# Refining a minibinder against a flavodoxin-like protein

The target is a flavodoxin-like domain-containing protein from Eubacteriales.

Target sequence: MKYAMFCSSATGNTGMLGQVIEELLAGETKVENPEEADLVCVGFWTDQGGADESSRKLLKTLHNRKIFLFGTAGFGDSQTYFDGVLDAVEDNLNDSNDVIGRFMCQGKMPQAIRDRYNKLKEEVPNQGAHYDLMISNFDKALTHPDQEDLVRLKAVFKEAAAKL

Starting binder sequence: GKVRFTREELEKLSEELLKKAKEEGVKDAKRVRFIFIAPNLIMAEFYDDDDNVLAVAVLDENGEIQAFEPVKR

Co-folded model of the target and the binder:
Amino acid sequence: MKYAMFCSSATGNTGMLGQVIEELLAGETKVENPEEADLVCVGFWTDQGGADESSRKLLKTLHNRKIFLFGTAGFGDSQTYFDGVLDAVEDNLNDSNDVIGRFMCQGKMPQAIRDRYNKLKEEVPNQGAHYDLMISNFDKALTHPDQEDLVRLKAVFKEAAAKL
Amino acid sequence: GKVRFTREELEKLSEELLKKAKEEGVKDAKRVRFIFIAPNLIMAEFYDDDDNVLAVAVLDENGEIQAFEPVKR
């Protein structure tokens, strides 16, 4: 089987997920051209409720491919939120494609984000409670992707790969 | 409630929010970023060309403004 792997942040959060998927595909042949692949794996980070720009551009070029989608979000930690993001990501795909599986988890954010929230908490005091929630979310996401996320990813990917 | 916006819906909402910010005296706002805190709670941050935050709004699941607060300077 031939696969292609595209991670919008190869050394960051999505890169950690992509590495796990490639370990599960160790006996398969990696190709660079998605048109040569039996499976195209696309890793995105969440930008304003959907995929980052680089991932959106790639997804719009794919036709007649079996696709595994995976991604991270710095905000939000509910499956309802992740399902909404994944639905928005899939809207970039032509309907000739077959998404055989999809996965999301939380992902750690840079310290500069937390610093900005602390500053804004002081500068917009009536929204202090909301900035406290965002700081709490930052702290919860700091250890993600974690081992429990990777176990879930492996399970989701193995189930999807069985459809190939 | 509504759990996601399309890219097109966010673009339209951004245009409406920037118009509203101008009406509220925040005329240098050029760009809006959305933060989806919860399914029924969205924050919008208003930026100038230098990536300074000029104001913050709180939106419900339909994109309706529940609060608007210029940055204290």

Every structure and binding outcome described here comes from computation, not from experiment.

## 1. Arg33→Phe

Arg33, on the binder's first strand, only grazes the target's loop residues Asp47 and Gln48. With the starting design as the template, what does Arg33→Phe do?

Result: Predicted affinity is about the same, and the template stays. Phe33 rests against the target's Gln48, and binder Ile37 gains contact with target Leu133, but this extra packing brings no clear benefit.

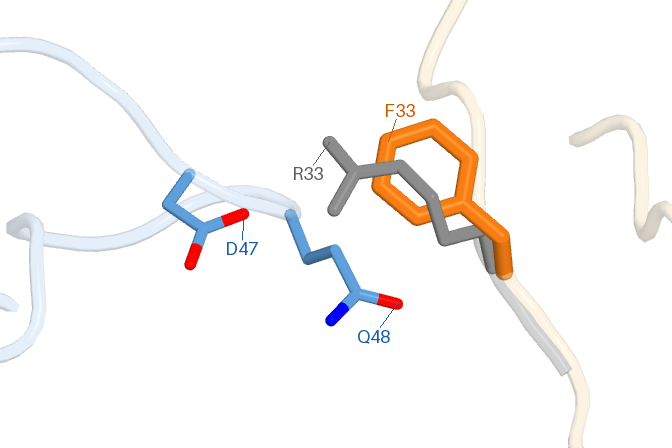
Arg33→Phe beside target Asp47 and Gln48, with the old side chain in gray, the new one in orange and target residues in blue. In every panel, a dashed line is a polar contact in that particular model; only those that persist from model to model count as bonds in the text.

## 2. Arg7→Phe/Ile35→Met/Glu45→Trp

Arg7, in the binder's first helix, hydrogen-bonds to the backbone of target Asp47 and lies against target Arg56 despite their like charges. On the first two strands, Ile35 touches target Met134 and Glu45 hydrogen-bonds to target Tyr131. How does Arg7→Phe/Ile35→Met/Glu45→Trp fare?

Result: The combination is predicted to be severely damaging and is dropped. No reliable bound arrangement emerges. Losing two hydrogen-bonding side chains while adding bulk may be responsible, but no single mutation can be blamed.

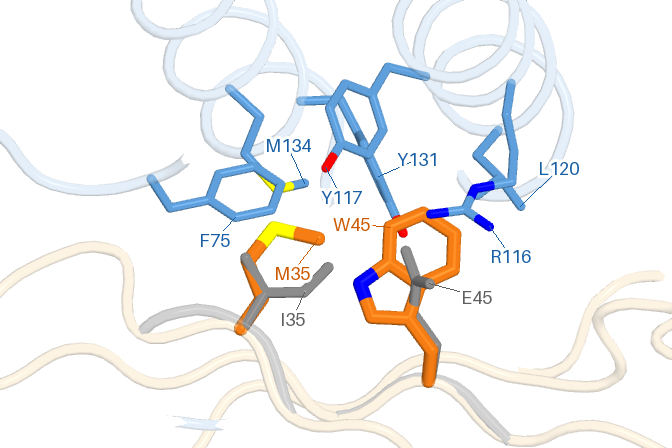
Glu45→Trp and Ile35→Met laid onto the template's pose, with target residues including Phe75, Tyr131 and Met134.

## 3. Tyr47→Phe

The binder's Tyr47, on the second strand, hydrogen-bonds to Arg116 in a target helix. What happens when Tyr47→Phe removes its hydroxyl?

Result: The mutation is predicted to be tolerated, though it is not adopted. Phe47 loses the bond and hardly reaches Arg116, which suggests that this bond contributes little.

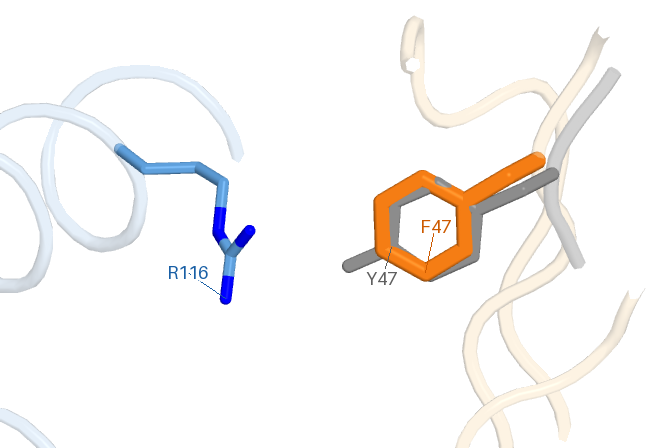
Tyr47→Phe next to the target's Arg116.

## 4. Val71→Gly

Val71, in a loop near the binder's C-terminus, leans on the target's Glu123. What follows when Val71→Gly deletes the side chain?

Result: Predicted affinity is far lower, so valine stays. The variant cannot be placed on the target with confidence. Glycine probably both removes packing and loosens the loop, where neighboring Lys72 makes a backbone-to-backbone hydrogen bond with target Glu123.

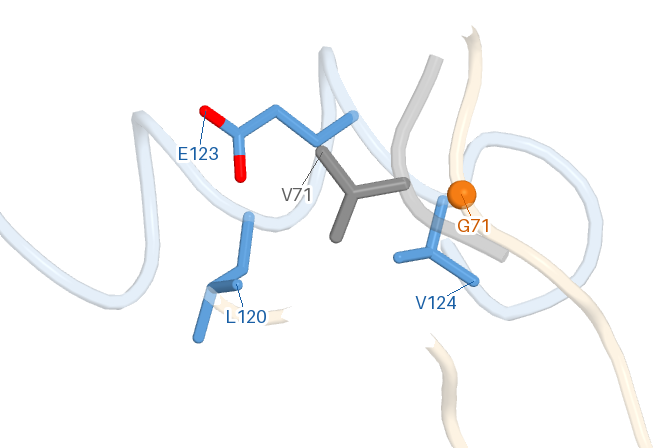
Val71→Gly with target Leu120, Glu123 and Val124.

## 5. Glu69→His

Glu69, on the binder's fourth strand, meets a target loop. It touches Val124 and Asn126 there, and hydrogen-bonds to Gln127 and the Asn126 backbone. How does Glu69→His compare?

Result: The variant has lower predicted affinity and is set aside. His69 touches all three residues and still bonds to Gln127, but the bond to the Asn126 backbone disappears, as does contact between binder Val56 and target Tyr131. A largely neutral ring may suit this loop's hydrogen-bond donors less well than a carboxylate.

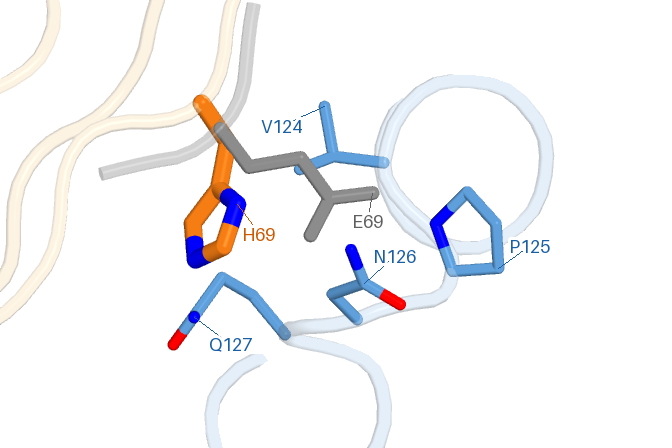
Glu69→His beside target Val124, Pro125, Asn126 and Gln127.

## 6. Glu69→Asp

Glu69→Asp shortens the same binder side chain by one carbon and keeps its charge. Given glutamate's bonds to the target's Gln127 and Asn126 backbone, what is the effect?

Result: Predicted affinity holds steady, and the template retains Glu69. Asp69 touches target Val124 and Asn126 and hydrogen-bonds to both Asn126 and Gln127. Taken with the histidine variant, this suggests that the carboxylate matters more than its exact reach.

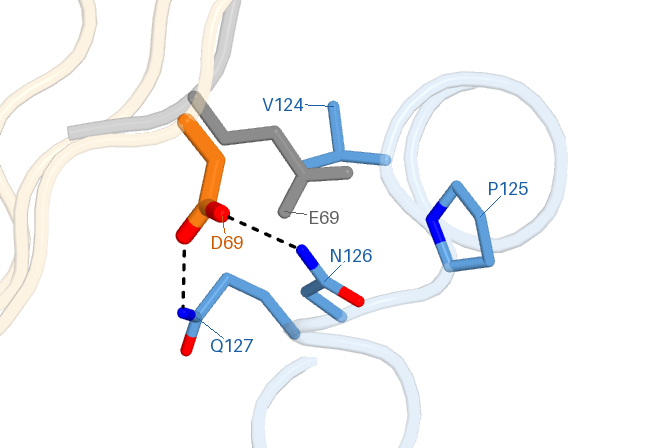
Glu69→Asp beside target Val124, Pro125, Asn126 and Gln127.

## 7. Phe34→Gln

Phe34, on the binder's first strand, hydrogen-bonds through its backbone to target Gln48. What comes of the polar replacement Phe34→Gln?

Result: There is little change in predicted affinity, and Phe34 remains. Gln34 only brushes Gln48, and binder Arg7 and Glu69 lose their bonds to the target backbone. New packing, including binder Ile37 against target Leu133 and binder Val58 against target Gln127, may compensate.

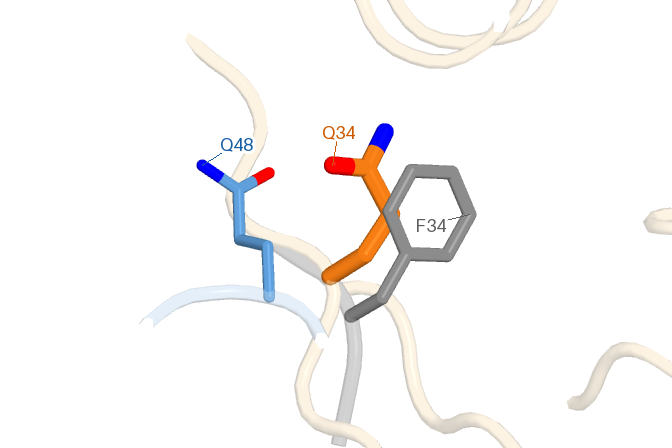
Phe34→Gln next to the target's Gln48.

## 8. Arg7→Gln/Val32→Ala/Glu45→Leu

Binder Arg7 bonds to the target's Asp47 backbone and sits against its Arg56, while binder Glu45 bonds to target Tyr131. Val32, on the first strand, makes only marginal contact with target Gln48. What does Arg7→Gln/Val32→Ala/Glu45→Leu do?

Result: Predicted affinity is much lower, and the template is unchanged. There is no dependable complex to inspect. Both variants that replace Arg7 and Glu45 fare badly, hinting that at least one is important, although the accompanying mutations could also be responsible.

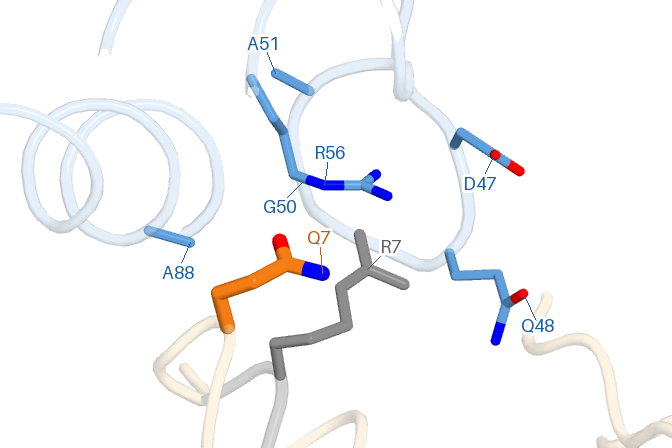
Arg7→Gln with target residues including Asp47, Gln48 and Arg56.

## 9. Leu10→Phe

Leu10, in the binder's first helix, scarcely reaches target Gln48. How does the larger side chain of Leu10→Phe fare?

Result: This mutation is predicted to be highly damaging and is discarded. The binding geometry becomes uncertain, and leucine's faint target contact does not explain the loss. One possibility is that the ring disturbs how the helix fits against the rest of the binder.

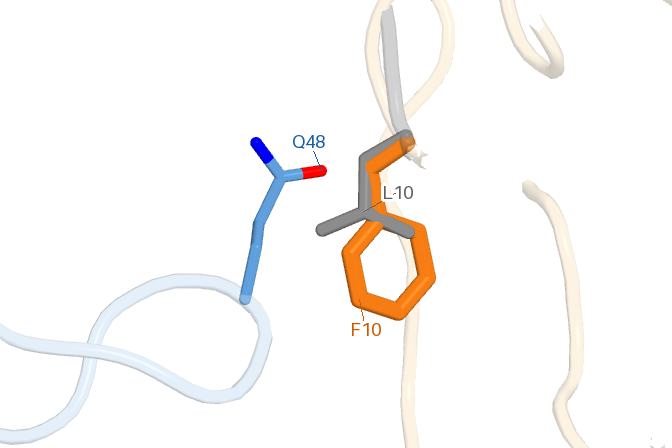
Leu10→Phe laid onto the template's pose, near target Gln48.

## 10. Arg4→His

Arg4, in the binder's N-terminal loop, lies against Asp87 and Ala88 of a target helix and forms a salt bridge with its Asp91. What is the effect of Arg4→His?

Result: Predicted affinity is higher, and this variant becomes the template. His4 keeps the packing and hydrogen-bonds to Asp91. Elsewhere, the backbone of binder Phe36 gains a bond to target Tyr81, while binder Val56 loses contact with target Tyr131. The compact ring may let this side of the binder settle more favorably.

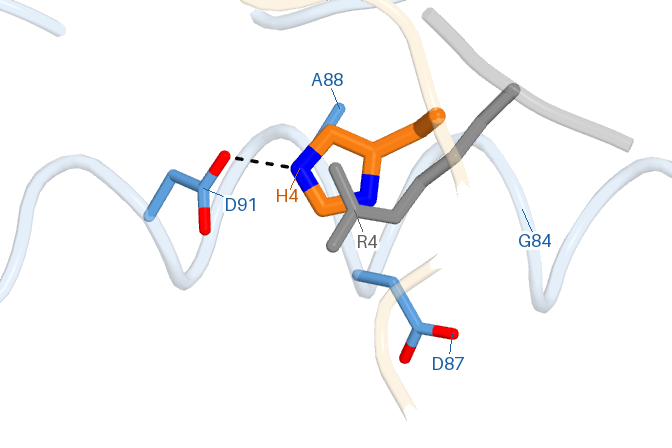
Arg4→His with target Gly84, Asp87, Ala88 and Asp91.

## 11. Arg33→Tyr

In the His4 template, binder Arg33 forms a salt bridge with target Asp47 and touches target Gln48. How does Arg33→Tyr compare?

Result: The mutation is predicted to be advantageous and joins His4 in the template. Tyr33 rests on Gln48 and hydrogen-bonds to Asp47, although binder Met43 loses contact with target Met134. Phenylalanine brought no gain here, so the hydroxyl plausibly makes the difference, with the caveat that the two rings were tried in different templates.

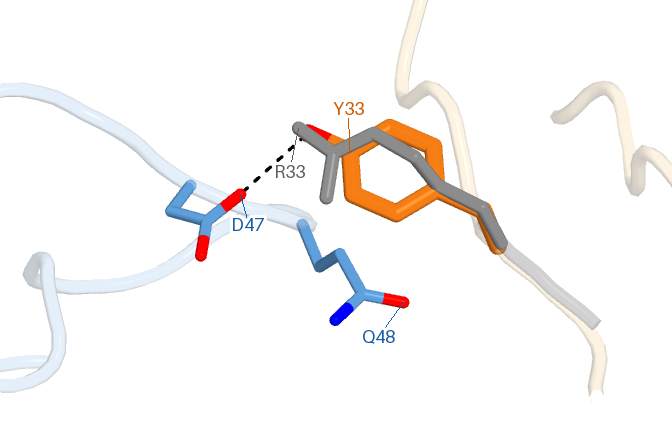
Arg33→Tyr beside target Asp47 and Gln48.

## 12. Phe36→Ile

Phe36, on the binder's first strand, covers target Gln48 and Gly49 and bonds through its backbone to target Tyr81. What happens with Phe36→Ile, another hydrophobic residue?

Result: Predicted affinity falls steeply, so Phe36 is kept. No trustworthy pose is found. A flat ring can lie closely over the backbone exposed at a glycine, a fit that branched isoleucine probably cannot reproduce.

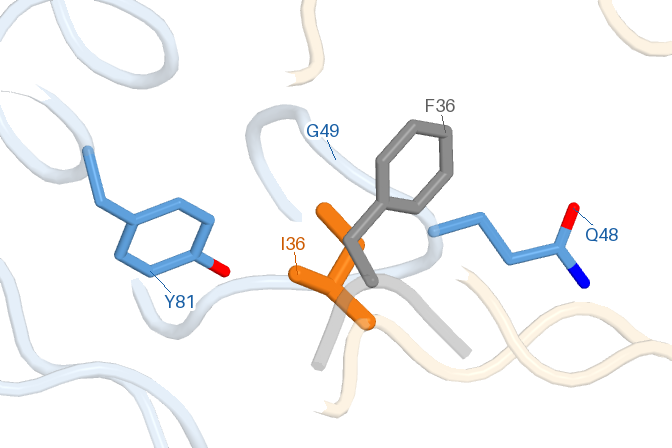
Phe36→Ile with target Gln48, Gly49 and Tyr81.

## 13. Phe5→Gln/Thr6→His/Phe36→Tyr

The binder's loop residues Phe5 and Thr6 lightly touch target Ala88 and Asp91, respectively, while Phe36 engages target Gln48, Gly49 and Tyr81. How does Phe5→Gln/Thr6→His/Phe36→Tyr fare?

Result: The set is predicted to be damaging and is not carried forward. Gln5 packs against Ala88 and His6 bonds to Asp91, but binder His4 loses its hold on that target helix. Tyr36 touches Gln48, Gly49 and Tyr81 without the backbone bond. The new loop residues may displace His4, though their effect cannot be separated from that of Tyr36.

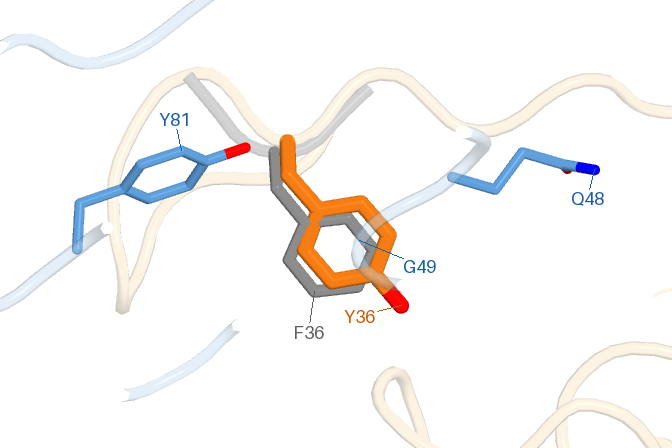
Phe36→Tyr with target Gln48, Gly49 and Tyr81.

## 14. Arg31→Ser/Ile37→Leu/Met43→Leu

On the binder's first strand, Arg31 has no lasting target contact and Ile37 touches target Leu133 and Met134. Met43, on the second strand, meets target His130 and Tyr131. What does Arg31→Ser/Ile37→Leu/Met43→Leu do?

Result: Predicted affinity is higher, and all three mutations enter the template. Leu37 contacts target Phe75, His130 and Met134, and Leu43 adds Met134 to its position's earlier partners. Ser31 stays clear of the target. Binder Glu69 gains a bond to the target's Gln127 backbone, while binder Ile35, Pro39 and Val58 lose some packing. The leucines may fit this largely hydrophobic patch better, but no mutation can be credited alone.

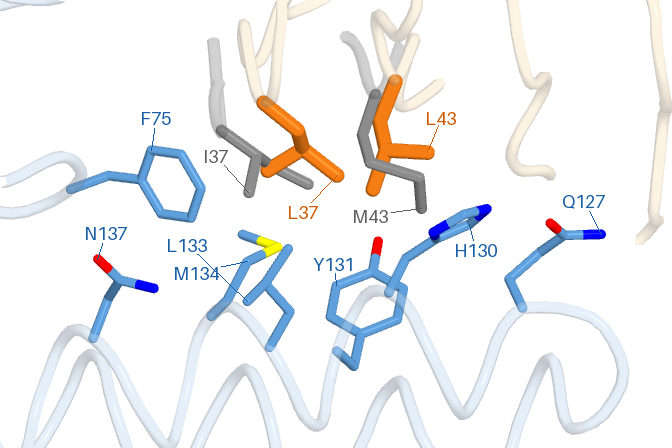
Ile37→Leu and Met43→Leu with target residues including Phe75, His130, Tyr131 and Met134.

## 15. Asn52→Glu

Asn52 sits in a binder loop without a consistent partner on the target. What comes of adding a negative charge through Asn52→Glu?

Result: Predicted affinity is essentially unchanged, and Asn52 stays. Glu52 forms a salt bridge with target Lys119. The attraction may be offset by the cost of ordering two flexible side chains and stripping water from them.

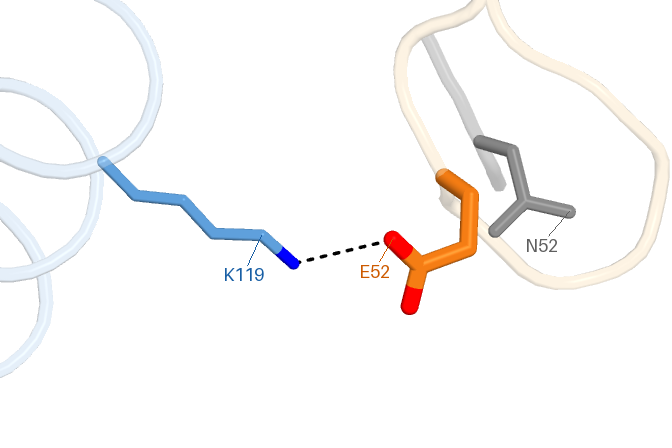
Asn52→Glu next to the target's Lys119.

## 16. Tyr47→Leu

In the current template, binder Tyr47 only skims target Arg116. What happens when Tyr47→Leu removes this ring from the second strand?

Result: Leucine is predicted to be tolerated, with no clear gain, so the template keeps tyrosine. Leu47 makes similarly faint contact with Arg116. As with phenylalanine, the position appears to contribute little to the interface.

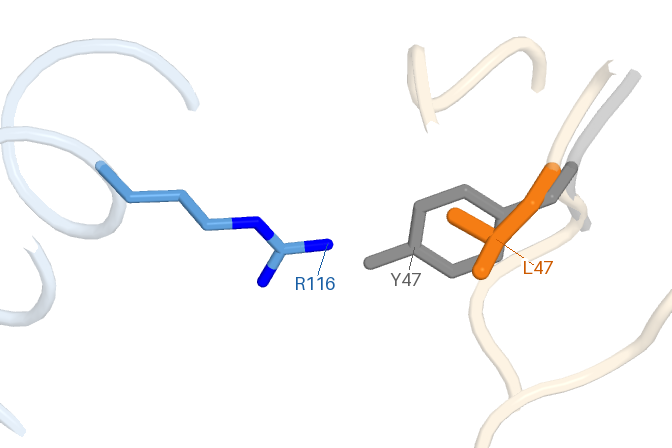
Tyr47→Leu next to the target's Arg116.

## What this target wants from a binder

The best design carries Arg4→His/Arg31→Ser/Arg33→Tyr/Ile37→Leu/Met43→Leu. Its predicted affinity is far higher than that of the starting design, and its interface is modelled with confidence.

Final binder sequence: GKVHFTREELEKLSEELLKKAKEEGVKDAKSVYFIFLAPNLILAEFYDDDDNVLAVAVLDENGEIQAFEPVKR

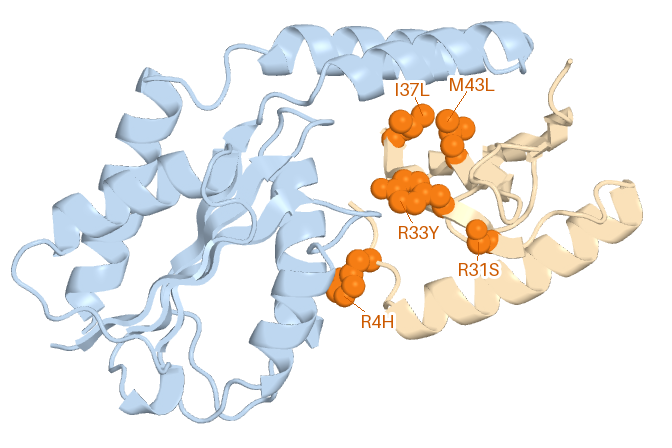
The whole final complex, with the target in pale blue, the binder in pale orange and side chains that differ from the start as orange spheres.

At the target's Asp47–Gly49 loop, the predictions favor aromatic binder residues: tyrosine at 33, which both packs and hydrogen-bonds, and phenylalanine at 36. Against target Asp87, Ala88 and Asp91, they prefer histidine to arginine at binder position 4. Around target Phe75, His130, Tyr131 and Met134, they favor aliphatic side chains, with leucines at binder positions 37 and 43 supported only as a set with Ser31.

Near the target's Glu123–Gln127 stretch, the predictions favor keeping binder Val71 and a carboxylate at 69, either glutamate or aspartate. Binder Arg7 and Glu45 also seem worth preserving, though they were changed only in combinations. Positions 34, 47 and 52 accept the replacements tried.

The predictions argue against phenylalanine at binder position 10, isoleucine at 36, histidine at 69 and glycine at 71, and against changing 5, 6 and 36 together as tried here. Overall, they appear to favor close fit and well-placed hydrogen bonds over additional salt bridges.